# Shaping an antibody against a yeast COX assembly protein

A lone tryptophan, set in a short helix just after a positively charged loop, is the landmark of this site on the COX assembly mitochondrial protein from Saccharomycetales. The binder is an antibody Fv. All structures and outcomes here are computed rather than measured, so real binding may differ.

Target: MAENNESRGKRLPMWVLGPKDDGEARKNLKDYAYSKCHEYVDAMATCSKAHGLAVFPACNEQRSKMVECLLFYQLDTKYLDHERDKVVQKKIQLALDKNKE

Starting design: VH: QVQLVQSGAEVKKPGSSVKVSCKASGGNIKKQVFSWVRQAPGQGLEWMGGIIAIAGLSNYAQKFQGRVTITADESSAYMELSSLRSEDTAVYYCATYEIRSRSNSLAYWGQGTLVTVSS VL: DIQMTQSPSTLSASVGDRVTITCRASQNVGNYLAWYQQKPGKAPNLLIYKSSPSSTGVPSRFSGSGSGTEFTLTISSLQPDDLATYYCQQNYGRQTFGQGTKVEVK

Computed backbone of the complex, before any changes:
Amino acid sequence: MAENNESRGKRLPMWVLGPKDDGEARKNLKDYAYSKCHEYVDAMATCSKAHGLAVFPACNEQRSKMVECLLFYQLDTKYLDHERDKVVQKKIQLALDKNKE
Amino acid sequence: QVQLVQSGAEVKKPGSSVKVSCKASGGNIKKQVFSWVRQAPGQGLEWMGGIIAIAGLSNYAQKFQGRVTITADESSAYMELSSLRSEDTAVYYCATYEIRSRSNSLAYWGQGTLVTVSS
Amino acid sequence: DIQMTQSPSTLSASVGDRVTITCRASQNVGNYLAWYQQKPGKAPNLLIYKSSPSSTGVPSRFSGSGSGTEFTLTISSLQPDDLATYYCQQNYGRQTFGQGTKVEVK
């Protein structure tokens, strides 16, 4: 029995994805990254409110930590490809549902 | 163990269309991801497109967009190429792998179908 | 589409020689790289999938390596049965083949 969605680097055919599908995967990844980096995003937002027009340079440390965290998730193709795989699965299921067998 | 048997050789005139079939046996065709790969005489392999058989989801290489249609039914996969020209003379292969393997690599190949386009 | 460039285009070697074929992708394809062998007059045959694991029944003298943009197929000791053309293929996106490497035995 294969594991559920865990495939250790295995993937559904990415060639079925169009530009809109890839955009969905990238949007989902952005949402994921902000979720994983929420402490740094909140720290930057708090610092920005406190310093107004002086946010840079006053919040440079908070910005660097936030950017580093967000880039970690968005530049590592592992996370994008995981979101792409989910979109392929969704696309397959939508096609099956449309046939209404 | 899947076996793929393709339809026979065809001779076509420029401007016409050809539809090559690929019958799958020894396995459930709906579990297969099919690709069509062609090879002009003395040339390399060229991927034309593919289909996820159970879902009917297909896509094509950019070069063939607008000229190729790939479909599947319960026993076979099909490739139709329209607006034929002499450069389309080639052996056309169907090839497949099981979608659950997630290997993305073409494990089973048909014998090939020669399509000759001549005046 | 992702371009695949093989080198060399033609290779001549003696029985027993170590043969290395390289394949370069125009962008990162991870390990989604396959190698195929095609003997004259025959359909291609899968040798290597996911850049390094061998397909069923493939002799141990065939090995694959690499990831990202650069990959190699190695035949550790060339045999007469290895006379063929070898193709790499990325299957990360819309599949593309390298132009092929024809291996000739001296």

Heavy- and light-chain residues carry the prefixes H: and L:, and target residues have none. Numbering is sequential along each chain, not by an antibody scheme.

Initially, H:Val33, H:Trp47, H:Asn59 and L:Arg94 surround the tryptophan, Trp15. CDR-H2 covers a hydrophobic patch including Pro13, Val16, Ile92 and Leu96, while CDR-H3 follows the loop from Lys10 to Leu12. L:Tyr92 reaches Asp81 and Arg84. Each variant is made from, and compared with, the baseline: the best design so far.

## Variant 1

H:Ile52Leu with L:Tyr32Lys ranks worse. H:Ile52 packed against Pro13, Trp15, Val16 and Ile92, while L:Tyr32 lay on Arg11 and hydrogen-bonded to the Gly9 backbone. The variant yields no reliable pose, so either the altered branching or the lost ring could be responsible.

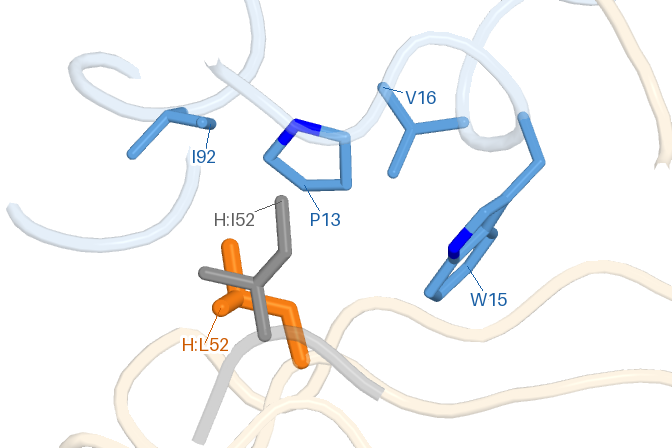
H:Ile52Leu near Pro13, Trp15, Val16 and Ile92, with the old side chain gray, the new one orange and target residues blue. In every panel, a dashed line is a polar contact in that particular model; some don't hold up in repeat predictions, and the text doesn't count them.

## Variant 2

H:Ile52Val, H:Arg102Ser, L:Tyr92Arg and L:Gly93Ser are computed to be unfavorable together. The mutations remove the side chains behind H:Arg102's salt bridge to Asp85 and L:Tyr92's hydrogen bonds to Asp81 and Arg84. With no dependable model of the complex, what replaces them is unknown.

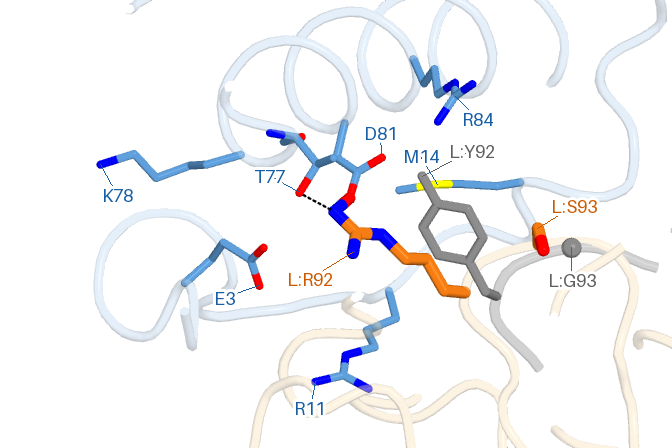
L:Tyr92Arg and L:Gly93Ser near Arg11, Met14, Asp81 and Arg84.

## Variant 3

Pairing L:Tyr32Arg with L:Tyr92Phe ranks better, and both mutations enter the baseline. L:Arg32 leaves Gly9 and Arg11 to pack against Met14 and form a salt bridge with Asp81. L:Phe92 lacks the hydroxyl but packs on Arg84 and hydrogen-bonds to it through its own backbone. Asp81 thus trades a neutral partner for a charged one, a plausible source of the gain. Elsewhere, the H:Ala55 backbone now bonds to Asn99.

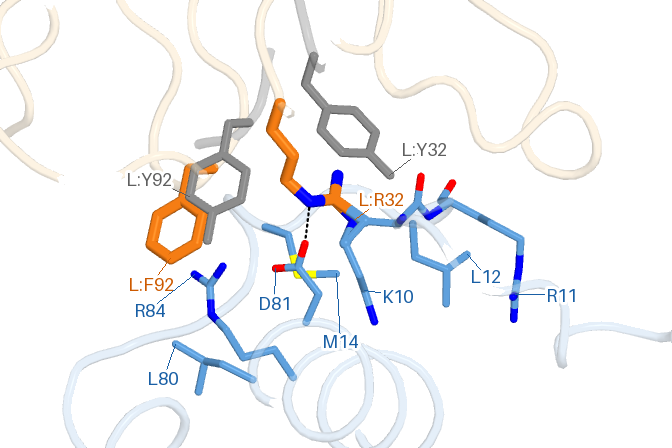
L:Tyr32Arg and L:Tyr92Phe near Arg11, Met14, Asp81 and Arg84.

## Variant 4

H:Tyr97Gly plus H:Arg102Leu ranks far worse. The old residues only grazed the target, H:Tyr97 at Pro13 and H:Arg102 at Lys10 and Arg11, so their contacts do not explain why no credible pose emerges. Replacing a ring with glycine may loosen CDR-H3.

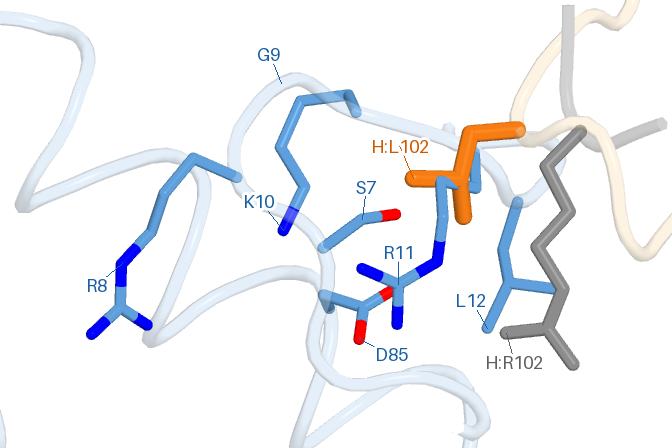
H:Arg102Leu, laid onto the baseline pose, near Lys10, Arg11, Leu12 and Asp85.

## Variant 5

H:Arg100Asn, H:Arg102Glu, H:Asn104Thr and L:Phe92Tyr leave the ranking about level, and none is kept. H:Asn100 gains packing on Lys10, and H:Thr104 on Arg11 and Leu12, while H:Glu102 stays peripheral. L:Tyr92 holds Arg84 as phenylalanine did, suggesting that the hydroxyl matters little here.

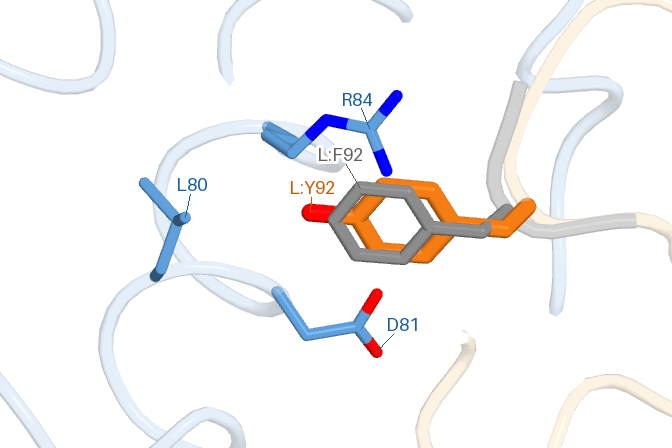
L:Phe92Tyr near Leu80, Asp81 and Arg84.

## Variant 6

The combination of H:Ile51Thr, H:Tyr97Phe, H:Asn104Ser and L:Arg94His is computed to be unfavorable. Glancing contacts become firmer: H:Phe97 packs on Pro13, L:His94 on Trp15, and H:Ser104 forms a backbone-to-backbone hydrogen bond with Arg11. H:Thr51 still just brushes Trp15. However, H:Leu57 loses Val16 and Lys91, which may offset those gains.

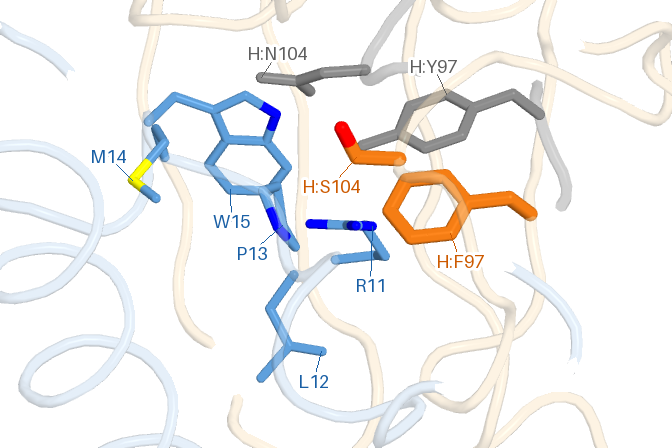
H:Asn104Ser and H:Tyr97Phe near Arg11, Leu12, Pro13 and Trp15.

## Variant 7

With H:Ile52Val, H:Ile54Val, L:Asn28Thr and L:Phe92Pro, the design ranks much worse. No trustworthy pose is found. The valines shorten side chains that reached the hydrophobic patch, including Ile92 and Leu96, while proline removes the ring that lay on Arg84 and constrains CDR-L3. Any of these could contribute.

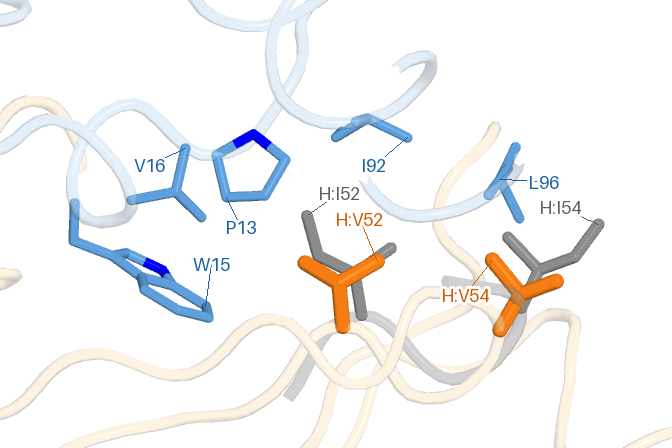
H:Ile52Val and H:Ile54Val near Pro13, Val16, Ile92 and Leu96.

## Variant 8

H:Gly50Ser, H:Arg102Met, L:Asn28Tyr and L:Gly93Asp are computed to be strongly unfavorable. All the original residues made only marginal contact, and the variant cannot be placed with confidence. Both glycines sat beside Trp15, where a side chain might crowd the target or strain the antibody backbone.

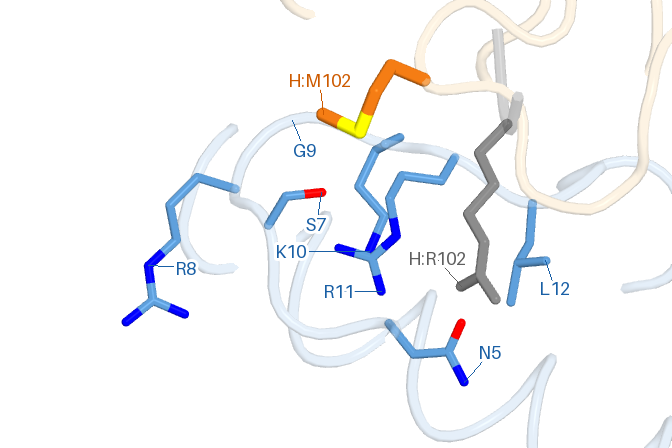
H:Arg102Met, laid onto the baseline pose, near Gly9, Lys10, Arg11 and Leu12.

## Variant 9

Combining H:Ile52Val and L:Phe92Met ranks far below the baseline. Valine trims a methyl group from the hydrophobic patch, and methionine replaces the flat ring against Arg84 with a flexible chain. The pose is again uncertain. Every variant altering H:Ile52 has fared poorly, though always alongside other mutations.

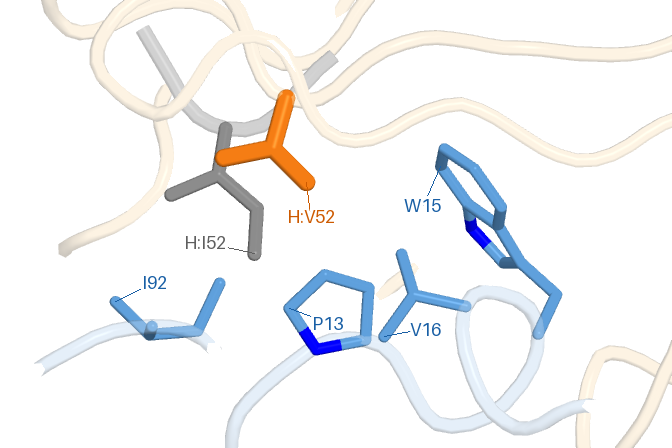
H:Ile52Val near Pro13, Trp15, Val16 and Ile92.

## Variant 10

H:Ile51Tyr, H:Ile54Gln, H:Ala55Trp and H:Arg102His rank far worse as a set. Polar H:Gln54 gives up Leu96. Bulky H:Trp55 packs on Ile92 and Leu96 but loses the backbone bond to Asn99, and H:Ile52 parts from Val16 and Ile92. This disruption of CDR-H2 probably outweighs the new hydrogen bond from H:His102 to the Arg11 backbone.

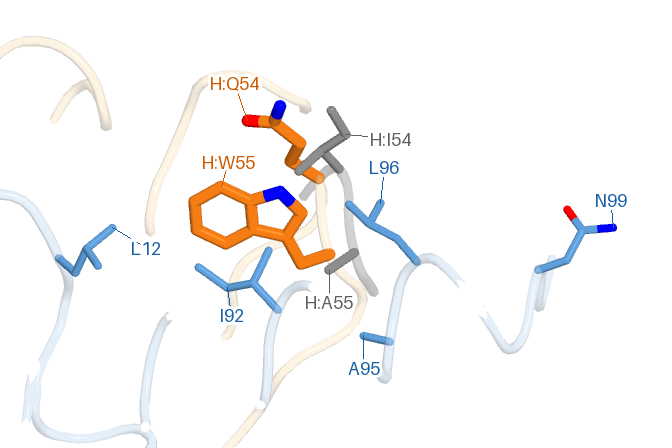
H:Ala55Trp and H:Ile54Gln near Ile92, Ala95, Leu96 and Asn99.

## Variant 11

H:Arg102Glu with L:Gly93Trp is computed to be unfavorable. H:Glu102 merely skims Gly9. L:Trp93 reaches Leu17 and Asp22, but neighboring L:Phe92 loses its backbone bond to Arg84. Since H:Glu102 was tolerated in variant 5, the added tryptophan is the likelier cause.

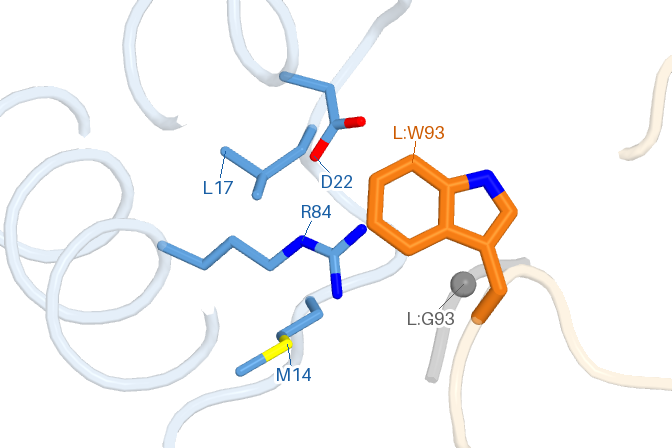
L:Gly93Trp near Met14, Leu17, Asp22 and Arg84.

## Variant 12

H:Ile99Leu, H:Arg102Ser, L:Asn31Asp and L:Gln95Tyr rank better and are all carried forward. L:Asp31 turns a position without steady contact into a salt bridge with Arg11, although it also nears the like-charged Asp81. H:Leu99 keeps the packing on Leu12, and L:Tyr95 keeps that on Trp15, now with an aromatic ring. H:Ser102 removes a positive charge beside the basic loop. Better charge matching may help, but no mutation is isolated.

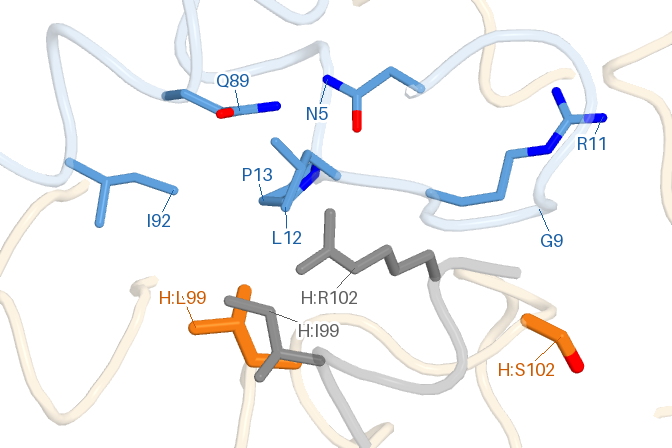
H:Arg102Ser and H:Ile99Leu near Gly9, Arg11, Leu12 and Pro13.

## Variant 13

H:Ser102Glu and L:Phe92Arg make no clear difference to the ranking, so the baseline stands. L:Arg92 gains a salt bridge with Asp81 and keeps the backbone bond to Arg84, but brings its positive charge close to that arginine. H:Glu102 packs on Gly9, while H:Ala55 loses Leu96 and Asn99. Gains and losses appear to cancel.

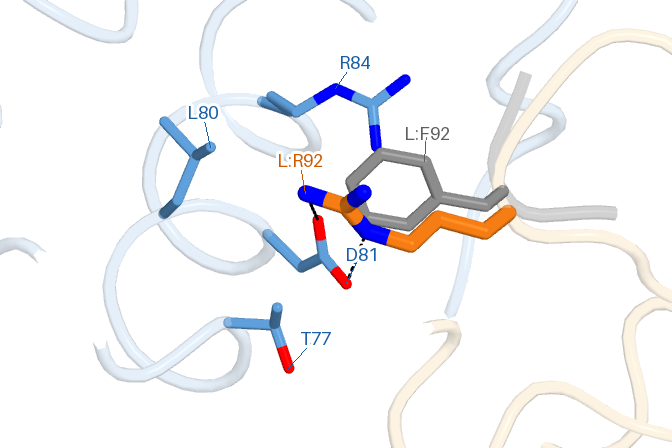
L:Phe92Arg near Thr77, Leu80, Asp81 and Arg84.

## Variant 14

Together, H:Asn104Gly, L:Asn28Ser, L:Gly30Ala and L:Asn91Gln are computed to be favorable, giving a new baseline. In CDR-L1, faint contacts become definite: L:Ser28 hydrogen-bonds to Thr77, and L:Ala30 packs on Asp81. Small side chains seem to fit well against this helix. H:Gly104 gives up a bond to the Leu12 backbone, but the H:Ser102 backbone gains one to Arg11. L:Gln91, like its predecessor, hardly reaches Met14.

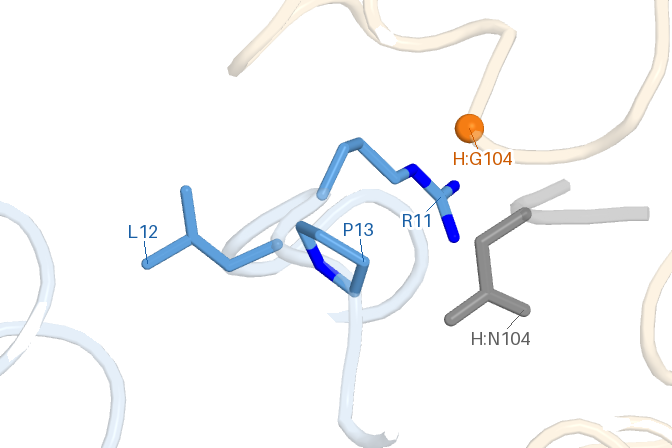
H:Asn104Gly near Arg11, Leu12 and Pro13.

## Variant 15

The variant carrying H:Gly104Pro, L:Asp31Tyr, L:Arg32Thr and L:Arg94Leu ranks worse. Short, neutral L:Thr32 loses arginine's packing on Met14 and its salt bridges to Asp81 and Asp85, probably the main cost. The H:Ser102 bond to Arg11 also disappears. New packing by H:Pro104 on Arg11, L:Tyr31 on Lys78 and L:Leu94 on Trp15 does not compensate.

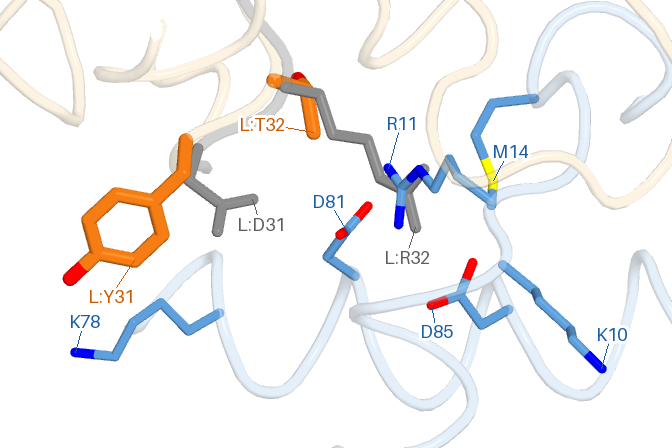
L:Arg32Thr and L:Asp31Tyr near Met14, Lys78, Asp81 and Asp85.

## Variant 16

H:Gly50Phe, H:Leu99Tyr, L:Ala30Thr and L:Phe92Met are computed to be highly unfavorable. No convincing pose results. Larger side chains may crowd Trp15, Leu12 and Asp81, respectively, and methionine removes a ring that spanned Thr77, Asp81 and Arg84.

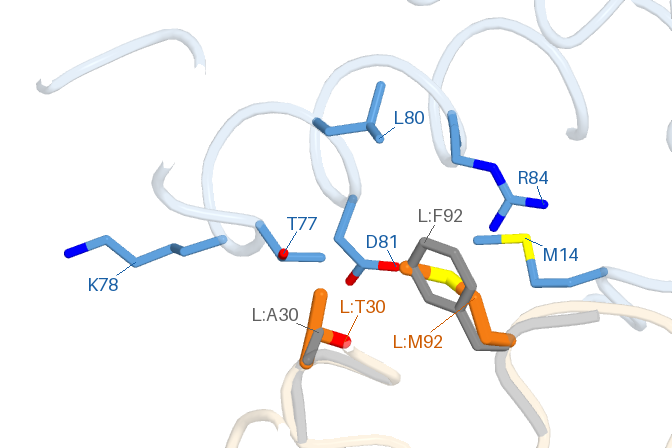
L:Phe92Met and L:Ala30Thr, laid onto the baseline pose, near Thr77, Asp81 and Arg84.

## Variant 17

H:Gly50Leu, H:Asn59Val, L:Arg32Tyr and L:Gly93Ile rank considerably worse. Valine cannot make H:Asn59's side-chain hydrogen bond to the Trp15 backbone, tyrosine cannot form L:Arg32's salt bridges, and both glycines beside Trp15 gain bulk. The complex is too uncertain to tell these effects apart.

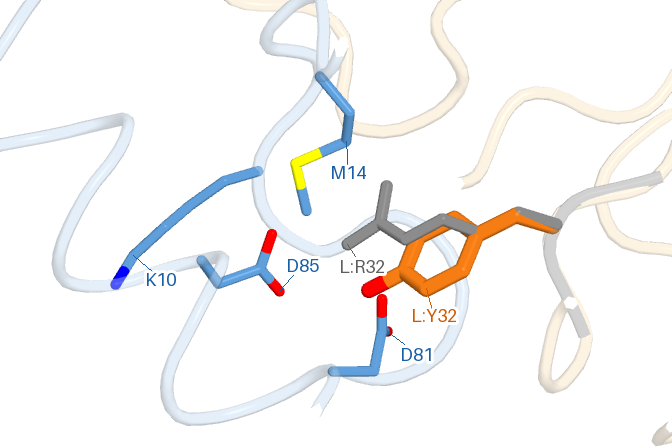
L:Arg32Tyr, laid onto the baseline pose, near Lys10, Met14, Asp81 and Asp85.

## The resulting design

The best design is variant 14, which also carries the mutations of variants 3 and 12. It ranks far better than the start, and its predicted interface is moderately confident.

Final design: VH: QVQLVQSGAEVKKPGSSVKVSCKASGGNIKKQVFSWVRQAPGQGLEWMGGIIAIAGLSNYAQKFQGRVTITADESSAYMELSSLRSEDTAVYYCATYELRSSSGSLAYWGQGTLVTVSS VL: DIQMTQSPSTLSASVGDRVTITCRASQSVADRLAWYQQKPGKAPNLLIYKSSPSSTGVPSRFSGSGSGTEFTLTISSLQPDDLATYYCQQQFGRYTFGQGTKVEVK

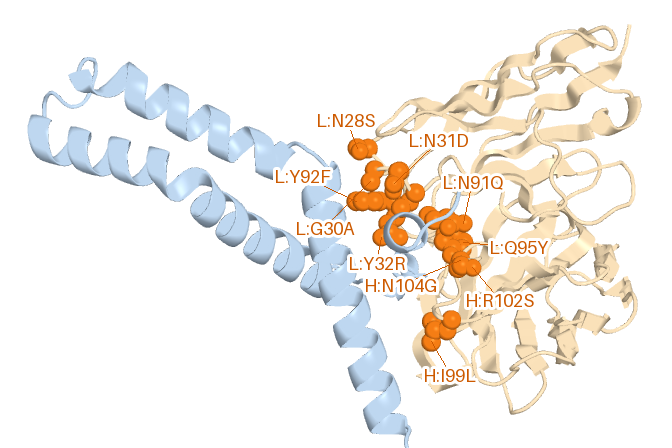
The final complex, with the target pale blue, the binder pale orange and side chains that differ from the start as orange spheres.

## What the predictions favor

Because mutations came in groups, these preferences are inferences. Around Trp15, the predictions favor the aromatic H:Trp47 and L:Tyr95, with H:Asn59 bonding to the target backbone. The hydrophobic patch suits aliphatic side chains: H:Ile52 on Pro13 and Ile92, H:Ile54 and small H:Ala55 on Leu96, and H:Leu57 on Val16, Ile92 and Ala95. H:Leu99 covers Leu12 in the same way.

Asp81 and Asp85 call for a long, positive side chain, supplied by L:Arg32. Small L:Ser28 and L:Ala30 fit against Thr77 and Asp81. At L:92, phenylalanine or tyrosine lies well on Arg84, and arginine can be tolerated. H:102 needs no positive charge, and serine serves there.

The predictions argue against replacing H:Ile52, adding polarity or bulk at H:54 and H:55, removing the charge of L:Arg32, or placing methionine or proline at L:92. They also favor leaving H:Gly50 and L:Gly93 alone, since every variant that gives either a side chain ranks worse.